The target was a DUF721 domain-containing protein from Spirochaetota.

Target sequence: MSLDFRKSLIFIKFNVMEIIRSTLFDLLNKKGFYEKILELDAVEIYNDLVKNQFSALKESKAVGINKGLLTVHAPDSVLNYEVFVHKRALIQKINQILGKKLVNDIIVRIGG

Starting nanobody, numbered sequentially along the chain: QVKLQESGGGLVQPGGSLRLSCASSVPVSSIYAMGWYRQAPGKQRELVAGIASNGRTYYADSVKGRFTISRDDAKNTVFLQMNSLTTEDTAVYYCNAVQPDDYGPTDYWGQGTQVTVSS

Predicted starting complex, target first:
């Protein structure tokens, strides 16, 4: 078996393994592993922002995100209004920190 | 630039009513949200009521059922109808407008109108 033929077989085998690894990584991404990490980051970023930069909103809490819709809990109607009037700034800042447009809107639920 | 002018404050007996007005220099229908805040001596300023451009209203628990915020687009004015007033409602009342733009959120404030509830 010539050296060039053996190199070709090794090269083909190695490239198939790299394609399989790349395909598996892409499949895990499509199953939402990185999306889940980004969603958890978005929730944490909201909660950090309201504690550190939007102190009027500190009693509000992000609890989840689904299809770009961030759900925030507020204890009363006043906090609901305050989140509403800051909505655009919060969305922009969360997405800027994420480096990706993940949050499209914020909805506010009163209560826990 | 939004300019706001409050009116309608004054002295009223407990159980009485007042109607506050906030005139805007621009169409109120184009303003993202408008609200009434109040500040009593020695206390922090607090939201009393708010109204969004789509007509949704918001109320502090302490005034819910007694106060009504409304908007009159033809008059470029937001109103706060205050009923069943108590001495705890004594404060300077400020009109606020929120108008976000491409350069960031902006708040506009009136100069305030005094409401005094006293027997």

All structures and binding effects here were computed, and it would take experiments to confirm them.

## Mutant 1: Y32V/R56L

In the binder's CDR1, Y32 lay against target F84 and V85 and hydrogen-bonded to the backbone of F84. R56, in CDR2, only grazed target N80. For binding to the target, Y32V/R56L was predicted to be detrimental, and the starting design remained the baseline.

The mutant had no reliable bound arrangement. Valine lacks tyrosine's reach and hydroxyl, which made position 32 the natural suspect, but I couldn't separate the two mutations.

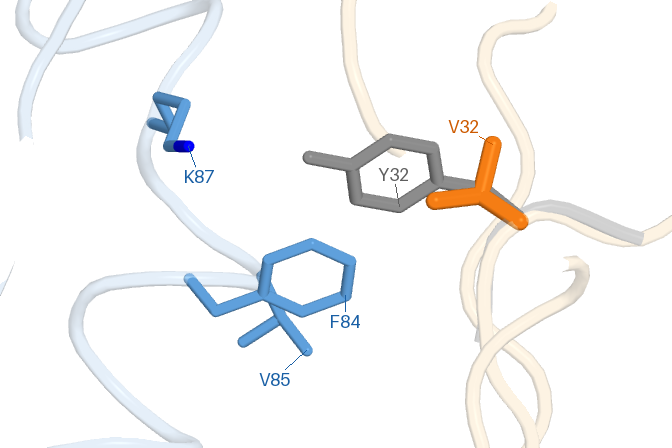
Y32V is overlaid on the baseline pose near target F84, V85 and K87, with the old side chain gray, the new one orange and target residues blue. In every panel, a dashed line is a polar contact in that particular model; the text follows the consensus of the predictions, so the two can differ.

## Mutant 2: G50S/Y58I

Both positions were in the binder's CDR2. G50 brushed target Y81, while Y58 rested across N80, Y81 and F84 on the target's helical surface. Adding G50S/Y58I was expected to make binding weaker, so the baseline stood.

The complex could not be modelled with confidence. Isoleucine offers less flat surface to aromatic neighbors, and serine takes up room that glycine leaves free. Either might have mattered.

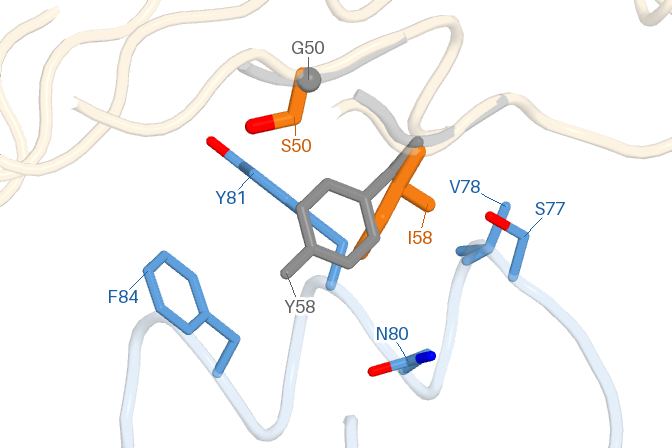
G50S/Y58I is laid onto the baseline pose beside target S77, V78, N80, Y81 and F84.

## Mutant 3: G50S

Here the serine went in alone, replacing the binder glycine at the edge of target Y81. On the prediction, I called G50S a loser for binding.

Again, no dependable pose emerged. Even a small side chain may have crowded Y81, or the binder may have needed glycine's backbone freedom. Since serine was enough to do harm, the previous mutant could not tell me what Y58I did by itself.

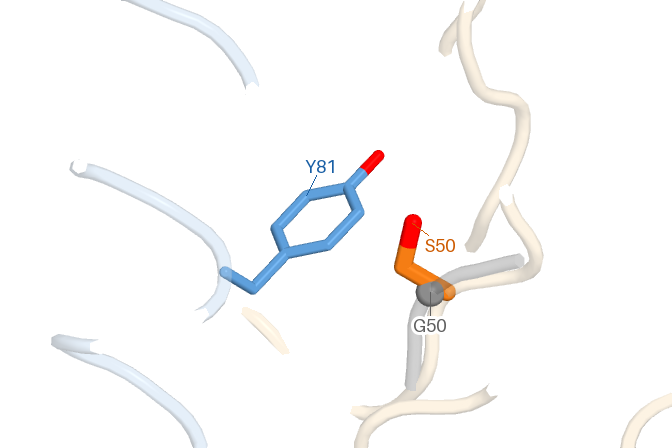
G50S is superimposed on the baseline pose next to target Y81.

## Mutant 4: G50R

The same binder glycine, with its faint contact to target Y81, became a long, positively charged arginine. If I had to sum up the predicted effect of G50R in a word, it was worse.

The binder's placement was uncertain. Arginine can stack favorably on a tyrosine ring, but it needs space to do so, and I suspected this position had none.

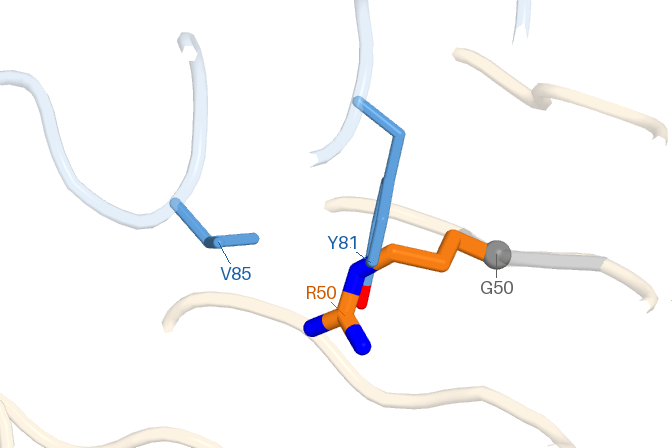
G50R is overlaid on the baseline pose with target Y81 and V85.

## Mutant 5: Y32L/Y59L

Two binder tyrosines became leucines. Y32 had packed against target F84 and V85 and bonded to the F84 backbone, while Y59, in CDR2, had used its own backbone to hydrogen-bond to target S77. Y32L/Y59L was computed to be detrimental to binding and was dropped.

There was no trustworthy complex to inspect. Leucine keeps hydrophobic character but gives up both ring and hydroxyl, a loss that could have mattered at either position.

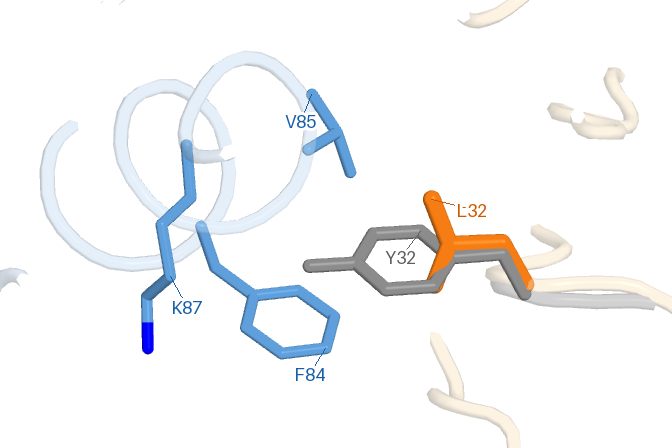
Y32L is placed on the baseline pose near target F84, V85 and K87.

## Mutant 6: G50H

Histidine was next at binder position 50, where glycine just reached target Y81. With G50H added, the expectation was weaker binding, and glycine stayed.

This mutant also lacked a convincing pose. A small polar group, a long charged chain and now a ring had all fared poorly, suggesting that the trouble was having a side chain here at all.

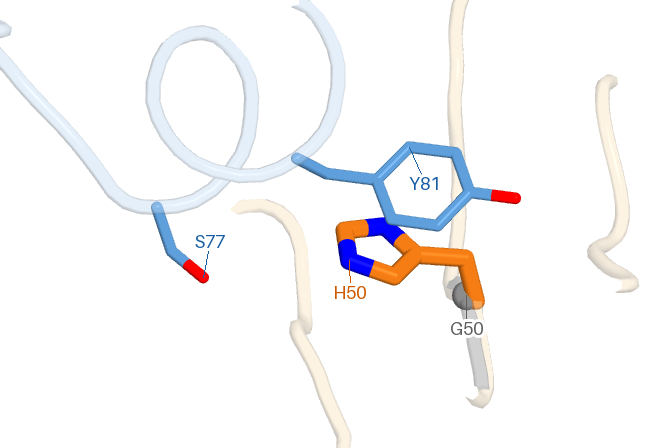
G50H is laid onto the baseline pose beside target S77 and Y81.

## Mutant 7: Y59F

This mutation removed only the hydroxyl of binder Y59, whose contact with target S77 ran through the binder backbone. I called Y59F a predicted loser for binding and set it aside.

No well-defined complex was found. The contacts didn't explain that, since phenylalanine has the same backbone. Perhaps the full tyrosine helped support the binder's local structure.

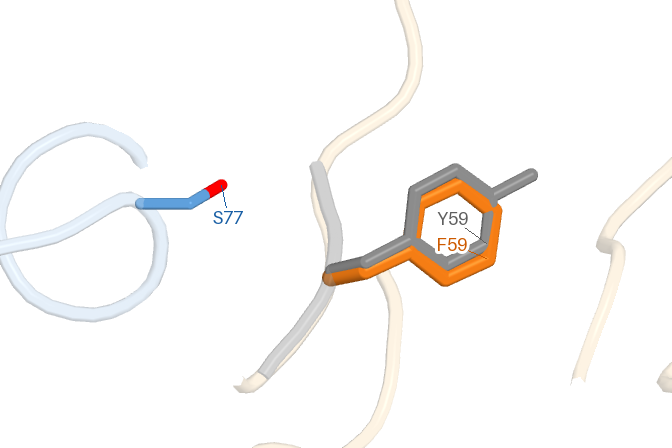
Y59F is shown with target S77.

## Mutant 8: V98Y

In the binder's CDR3, V98 made a compact hydrophobic contact with target V85. In a word, the forecast for V98Y was worse, and the baseline was unchanged.

The mutant could not be positioned reliably on the target. Two valines can sit closely together, and a large, rigid tyrosine probably did not fit the same space.

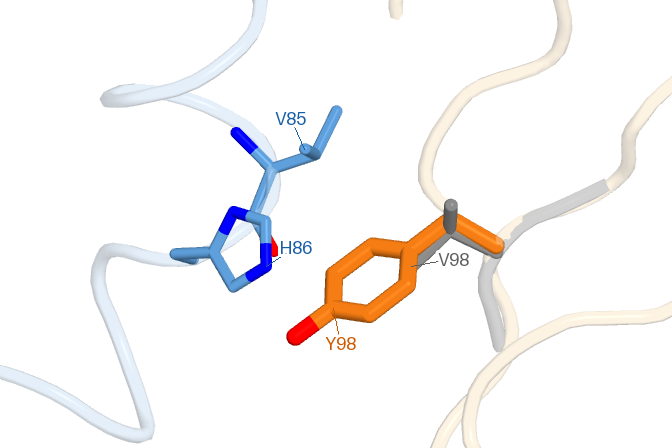
V98Y is superimposed on the baseline pose near target V85 and H86.

## Mutant 9: A33W/G50L

Two small binder residues facing target Y81 were enlarged: A33 in CDR1, which packed against it, and G50, which skimmed it. For binding to the target, A33W/G50L was modelled as detrimental, so neither mutation was kept.

A credible pose was again missing. Crowding around Y81 seemed likely, but every earlier replacement of G50 had also fared badly, so I couldn't assign a separate cost to the tryptophan.

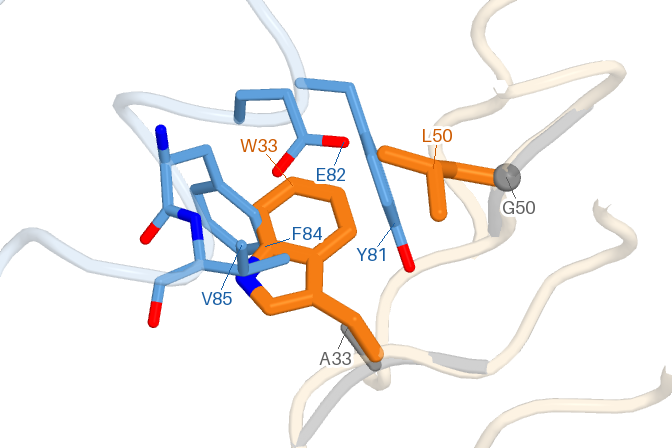
A33W/G50L is overlaid on the baseline pose with target Y81, E82, F84 and V85.

## Mutant 10: P100Y

Binder P100, in CDR3, leaned against target R88. Adding P100Y was expected to make binding tighter, and this mutant became the baseline.

The tyrosine packed against target R88 and A89 and hydrogen-bonded to the backbone of V85, R88 and A89. Elsewhere, binder Y32 gained contact with target R88, and binder A33 with target F84. Proline has no hydrogen-bond donor, so the benefit plausibly came from reaching the target's backbone with a polar group while covering more surface with a ring.

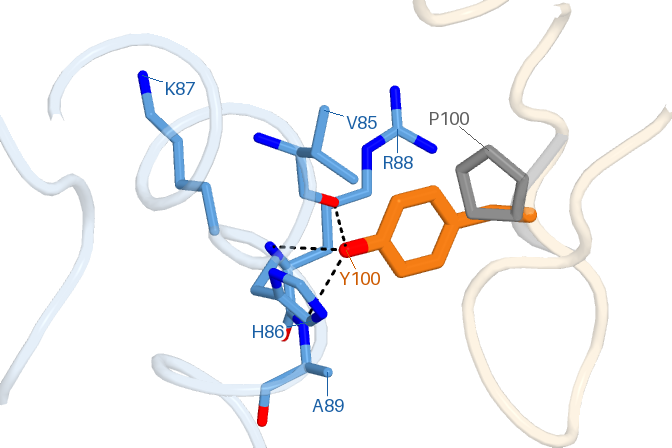
P100Y is shown beside target V85, H86, K87, R88 and A89.

## Mutant 11: Y58W

On the baseline carrying Y100, tryptophan replaced binder Y58, the CDR2 ring lying across target N80, Y81 and F84. Going by the computation, I called Y58W a winner for binding, and it joined the baseline.

W58 kept all three packing partners and added a hydrogen bond to target N80. Binder R56 also bonded to N80, although binder A33 lost its contact with target F84. The indole probably suited this mixed patch, offering a broad face to the aromatic residues and an NH to the asparagine.

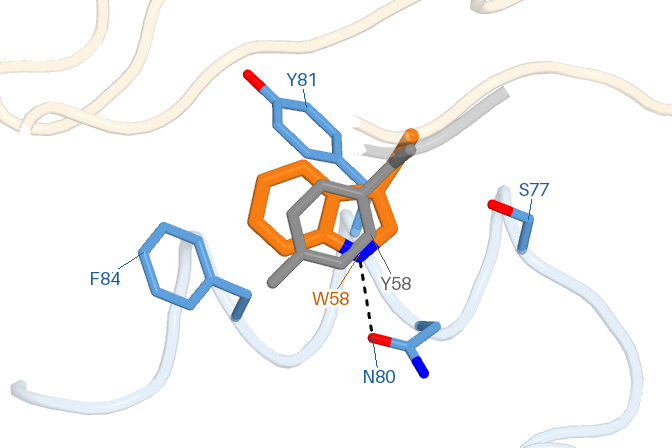
Y58W is shown against target S77, N80, Y81 and F84.

## Mutant 12: W58F

Phenylalanine then replaced binder W58, which had been bonding to target N80 and covering N80, Y81 and F84. My short summary of the prediction for W58F was much worse, so tryptophan stayed.

F58 touched the same three residues but could not make the hydrogen bond. Two other bonds disappeared, from binder R56 to target N80 and from binder framework residue Y37 to target E82. An aromatic ring alone was apparently not enough, and tryptophan's size and donor may both have helped seat the binder.

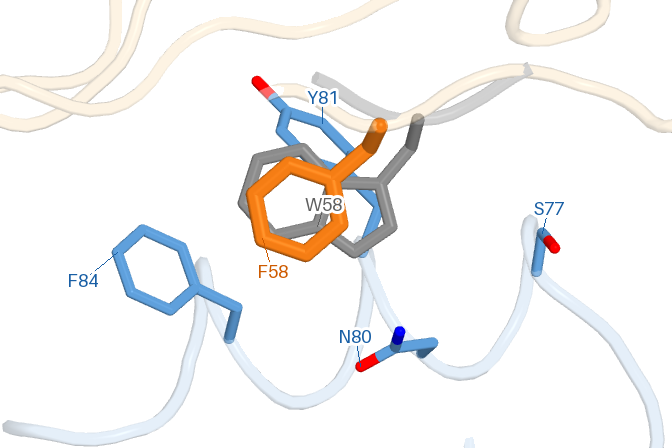
W58F is shown with target S77, N80, Y81 and F84.

## Mutant 13: I51W

Binder I51, in CDR2, had only marginal contact with target Y81. For binding to the target, I51W was predicted to be detrimental, and it was not retained.

Tryptophan made no more of Y81 than isoleucine had, so the contacts offered no explanation. This position often points into a nanobody's own core, where extra bulk might have disturbed CDR2.

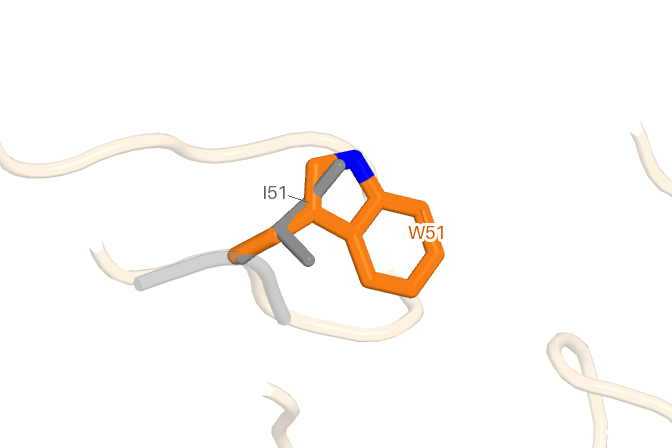
I51W is shown with no target residue close enough to be drawn.

## Mutant 14: Y59E

Glutamate replaced binder Y59, the residue whose backbone bonded to target S77. Adding Y59E was expected to make binding much weaker, and the baseline held.

No reliable pose remained. Glutamate could in principle make the same backbone bond, as could phenylalanine. Their shared setback suggested a structural role for tyrosine that the target contacts did not reveal.

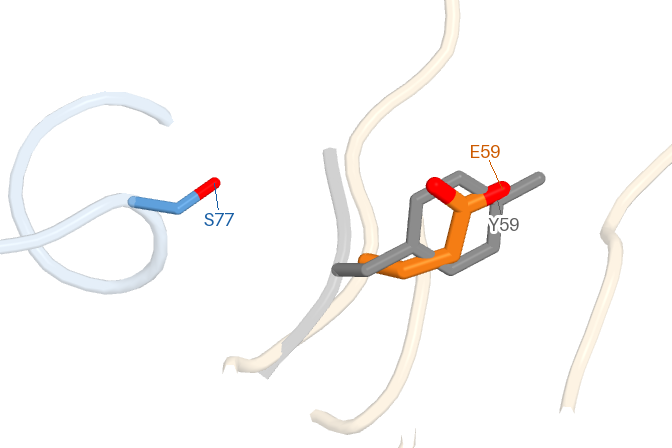
Y59E is laid onto the baseline pose near target S77.

## Mutant 15: M34N

Binder M34, in CDR1, hydrogen-bonded through its backbone to target Y81. I counted M34N a loser for predicted binding, and methionine was kept.

The bond survived with asparagine, so a lost contact was not the explanation. Methionine here is commonly buried within the nanobody, and a shorter, polar residue may have supported the loop less well.

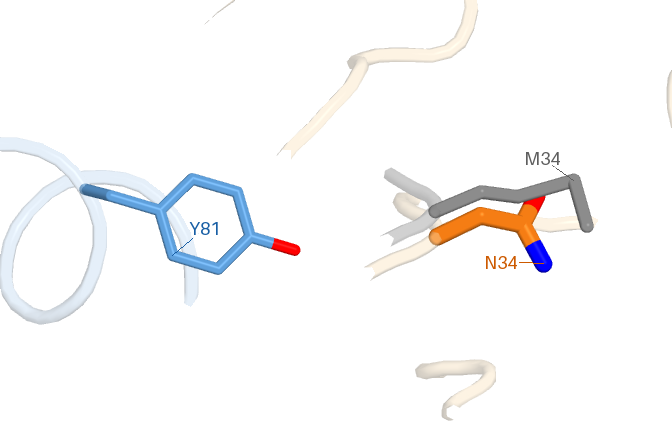
M34N is shown beside target Y81.

## Mutant 16: Y32K

By now binder Y32 touched target F84, V85 and R88, as well as bonding to the F84 backbone. Summed up briefly, the computed effect of Y32K was far worse, and it was discarded.

The model gave no convincing bound structure. Lysine removed the ring and brought positive charge near target K87 and R88. Repulsion was possible, but the poor results of the pairs containing valine or leucine were also consistent with a need for tyrosine itself.

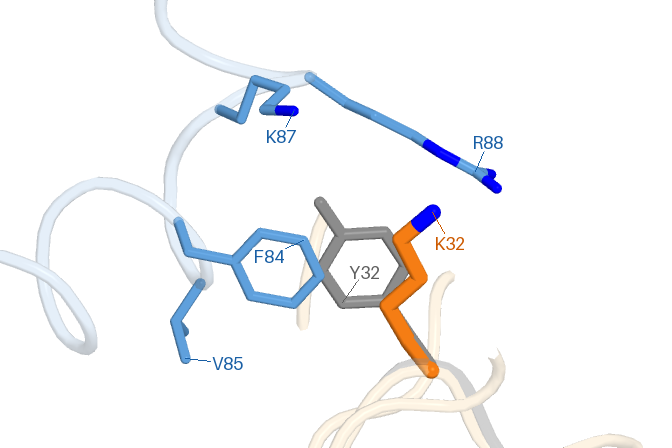
Y32K is overlaid on the baseline pose near target F84, V85, K87 and R88.

## Mutant 17: I51M/R56Q

Two CDR2 residues of the binder changed together: I51, which grazed target Y81, and R56, which hydrogen-bonded to target N80. For binding to the target, I51M/R56Q was predicted to be beneficial, and both mutations entered the baseline alongside W58 and Y100.

M51 still only grazed Y81, and Q56 had no persistent target contact. The gain thus came despite a lost hydrogen bond, and the contacts did not account for it. Methionine may have fitted the binder's interior better, or shedding a positive charge may have helped, but neither mutation was tested alone.

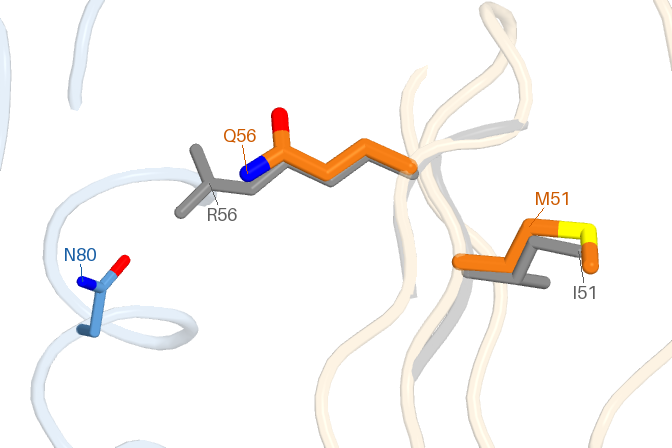
I51M/R56Q is shown with target N80.

## Mutant 18: Y32D/P105Y

This mutant changed binder Y32, with its bond to the target's F84 backbone and packing on F84, V85 and R88. It also changed binder P105 in CDR3, which lightly touched target V85, H86 and A89. Adding Y32D/P105Y was expected to weaken binding greatly, so the baseline remained.

D32 made no lasting contact, while Y105 hydrogen-bonded to target H86 and packed against H86 and A89. Binder Y100 gained a bond to the target's F84 backbone but lost its bond to the R88 backbone and its packing on A89. Losing Y32 was the likeliest cause, given the other mutants there, though P105Y's own effect stayed unknown.

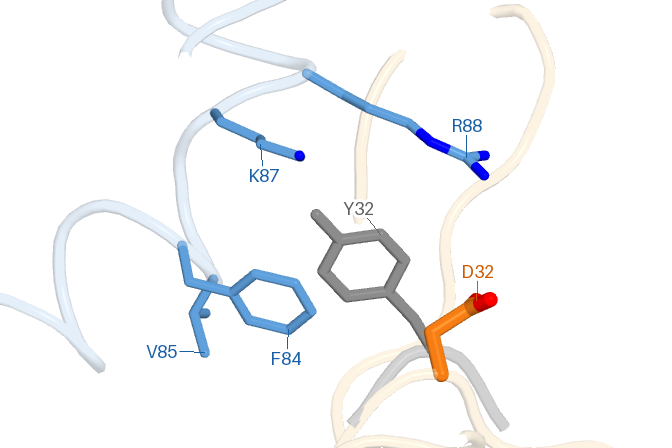
Y32D is shown near target F84, V85, K87 and R88.

## Mutant 19: M51W

Tryptophan was tried at binder position 51 again, now alongside Q56 and replacing a methionine that scarcely reached target Y81. I called M51W a predicted loser for binding, and M51 stayed.

Contact with Y81 remained marginal and did not explain the decline. Tryptophan had now trailed both isoleucine and methionine, consistent with limited room inside the binder.

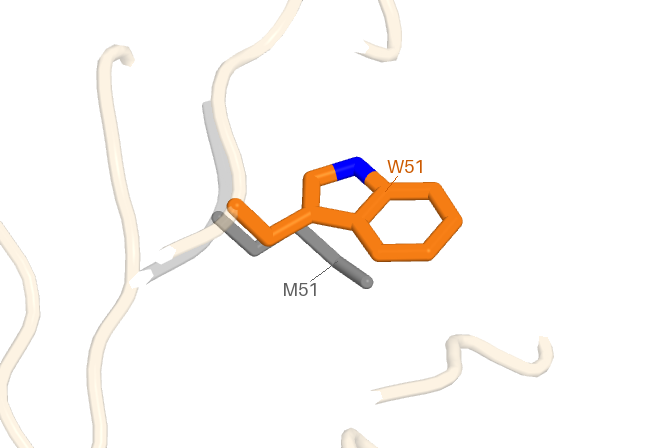
M51W is shown without target residues, none being close enough to draw.

## The design and its target

The best design carried I51M/R56Q/Y58W/P100Y. It was predicted to bind far better than the starting nanobody, with a confidently modelled interface.

Final sequence: QVKLQESGGGLVQPGGSLRLSCASSVPVSSIYAMGWYRQAPGKQRELVAGMASNGQTWYADSVKGRFTISRDDAKNTVFLQMNSLTTEDTAVYYCNAVQYDDYGPTDYWGQGTQVTVSS

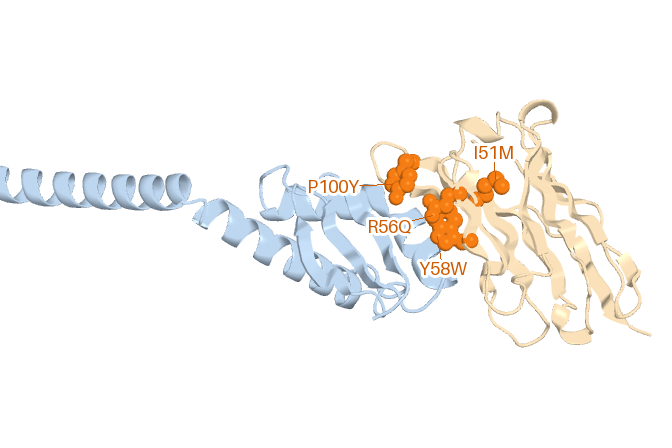
The final complex is shown with the target pale blue, the binder pale orange and the side chains that differ from the start as orange spheres.

Across the target's helical surface from S77 to A89, the predictions favored aromatic side chains that could also hydrogen-bond. On the binder, that meant Y32 against target F84, V85 and R88, W58 across target N80, Y81 and F84, and Y100 against target R88 and A89, bonding to the backbone of V85 and R88.

Between those rings, the predictions favored keeping things compact, with glycine at binder position 50 beside target Y81 and valine at 98 against target V85. Binder A33, L47 and A52 supplied further packing, and Y37 bonded to target E82, though none was varied alone. Binder M34 and Y59 bonded through their backbones to target Y81 and S77, yet their side chains still appeared to matter. M51 and Q56 were favored as a pair, with little direct contact.

The predictions argued against replacing binder Y32, G50 or Y59, against phenylalanine at 58 or asparagine at 34, and against large rings at 51 or 98. They favored added bulk where it gained both packing and a hydrogen bond while leaving the existing anchors in place.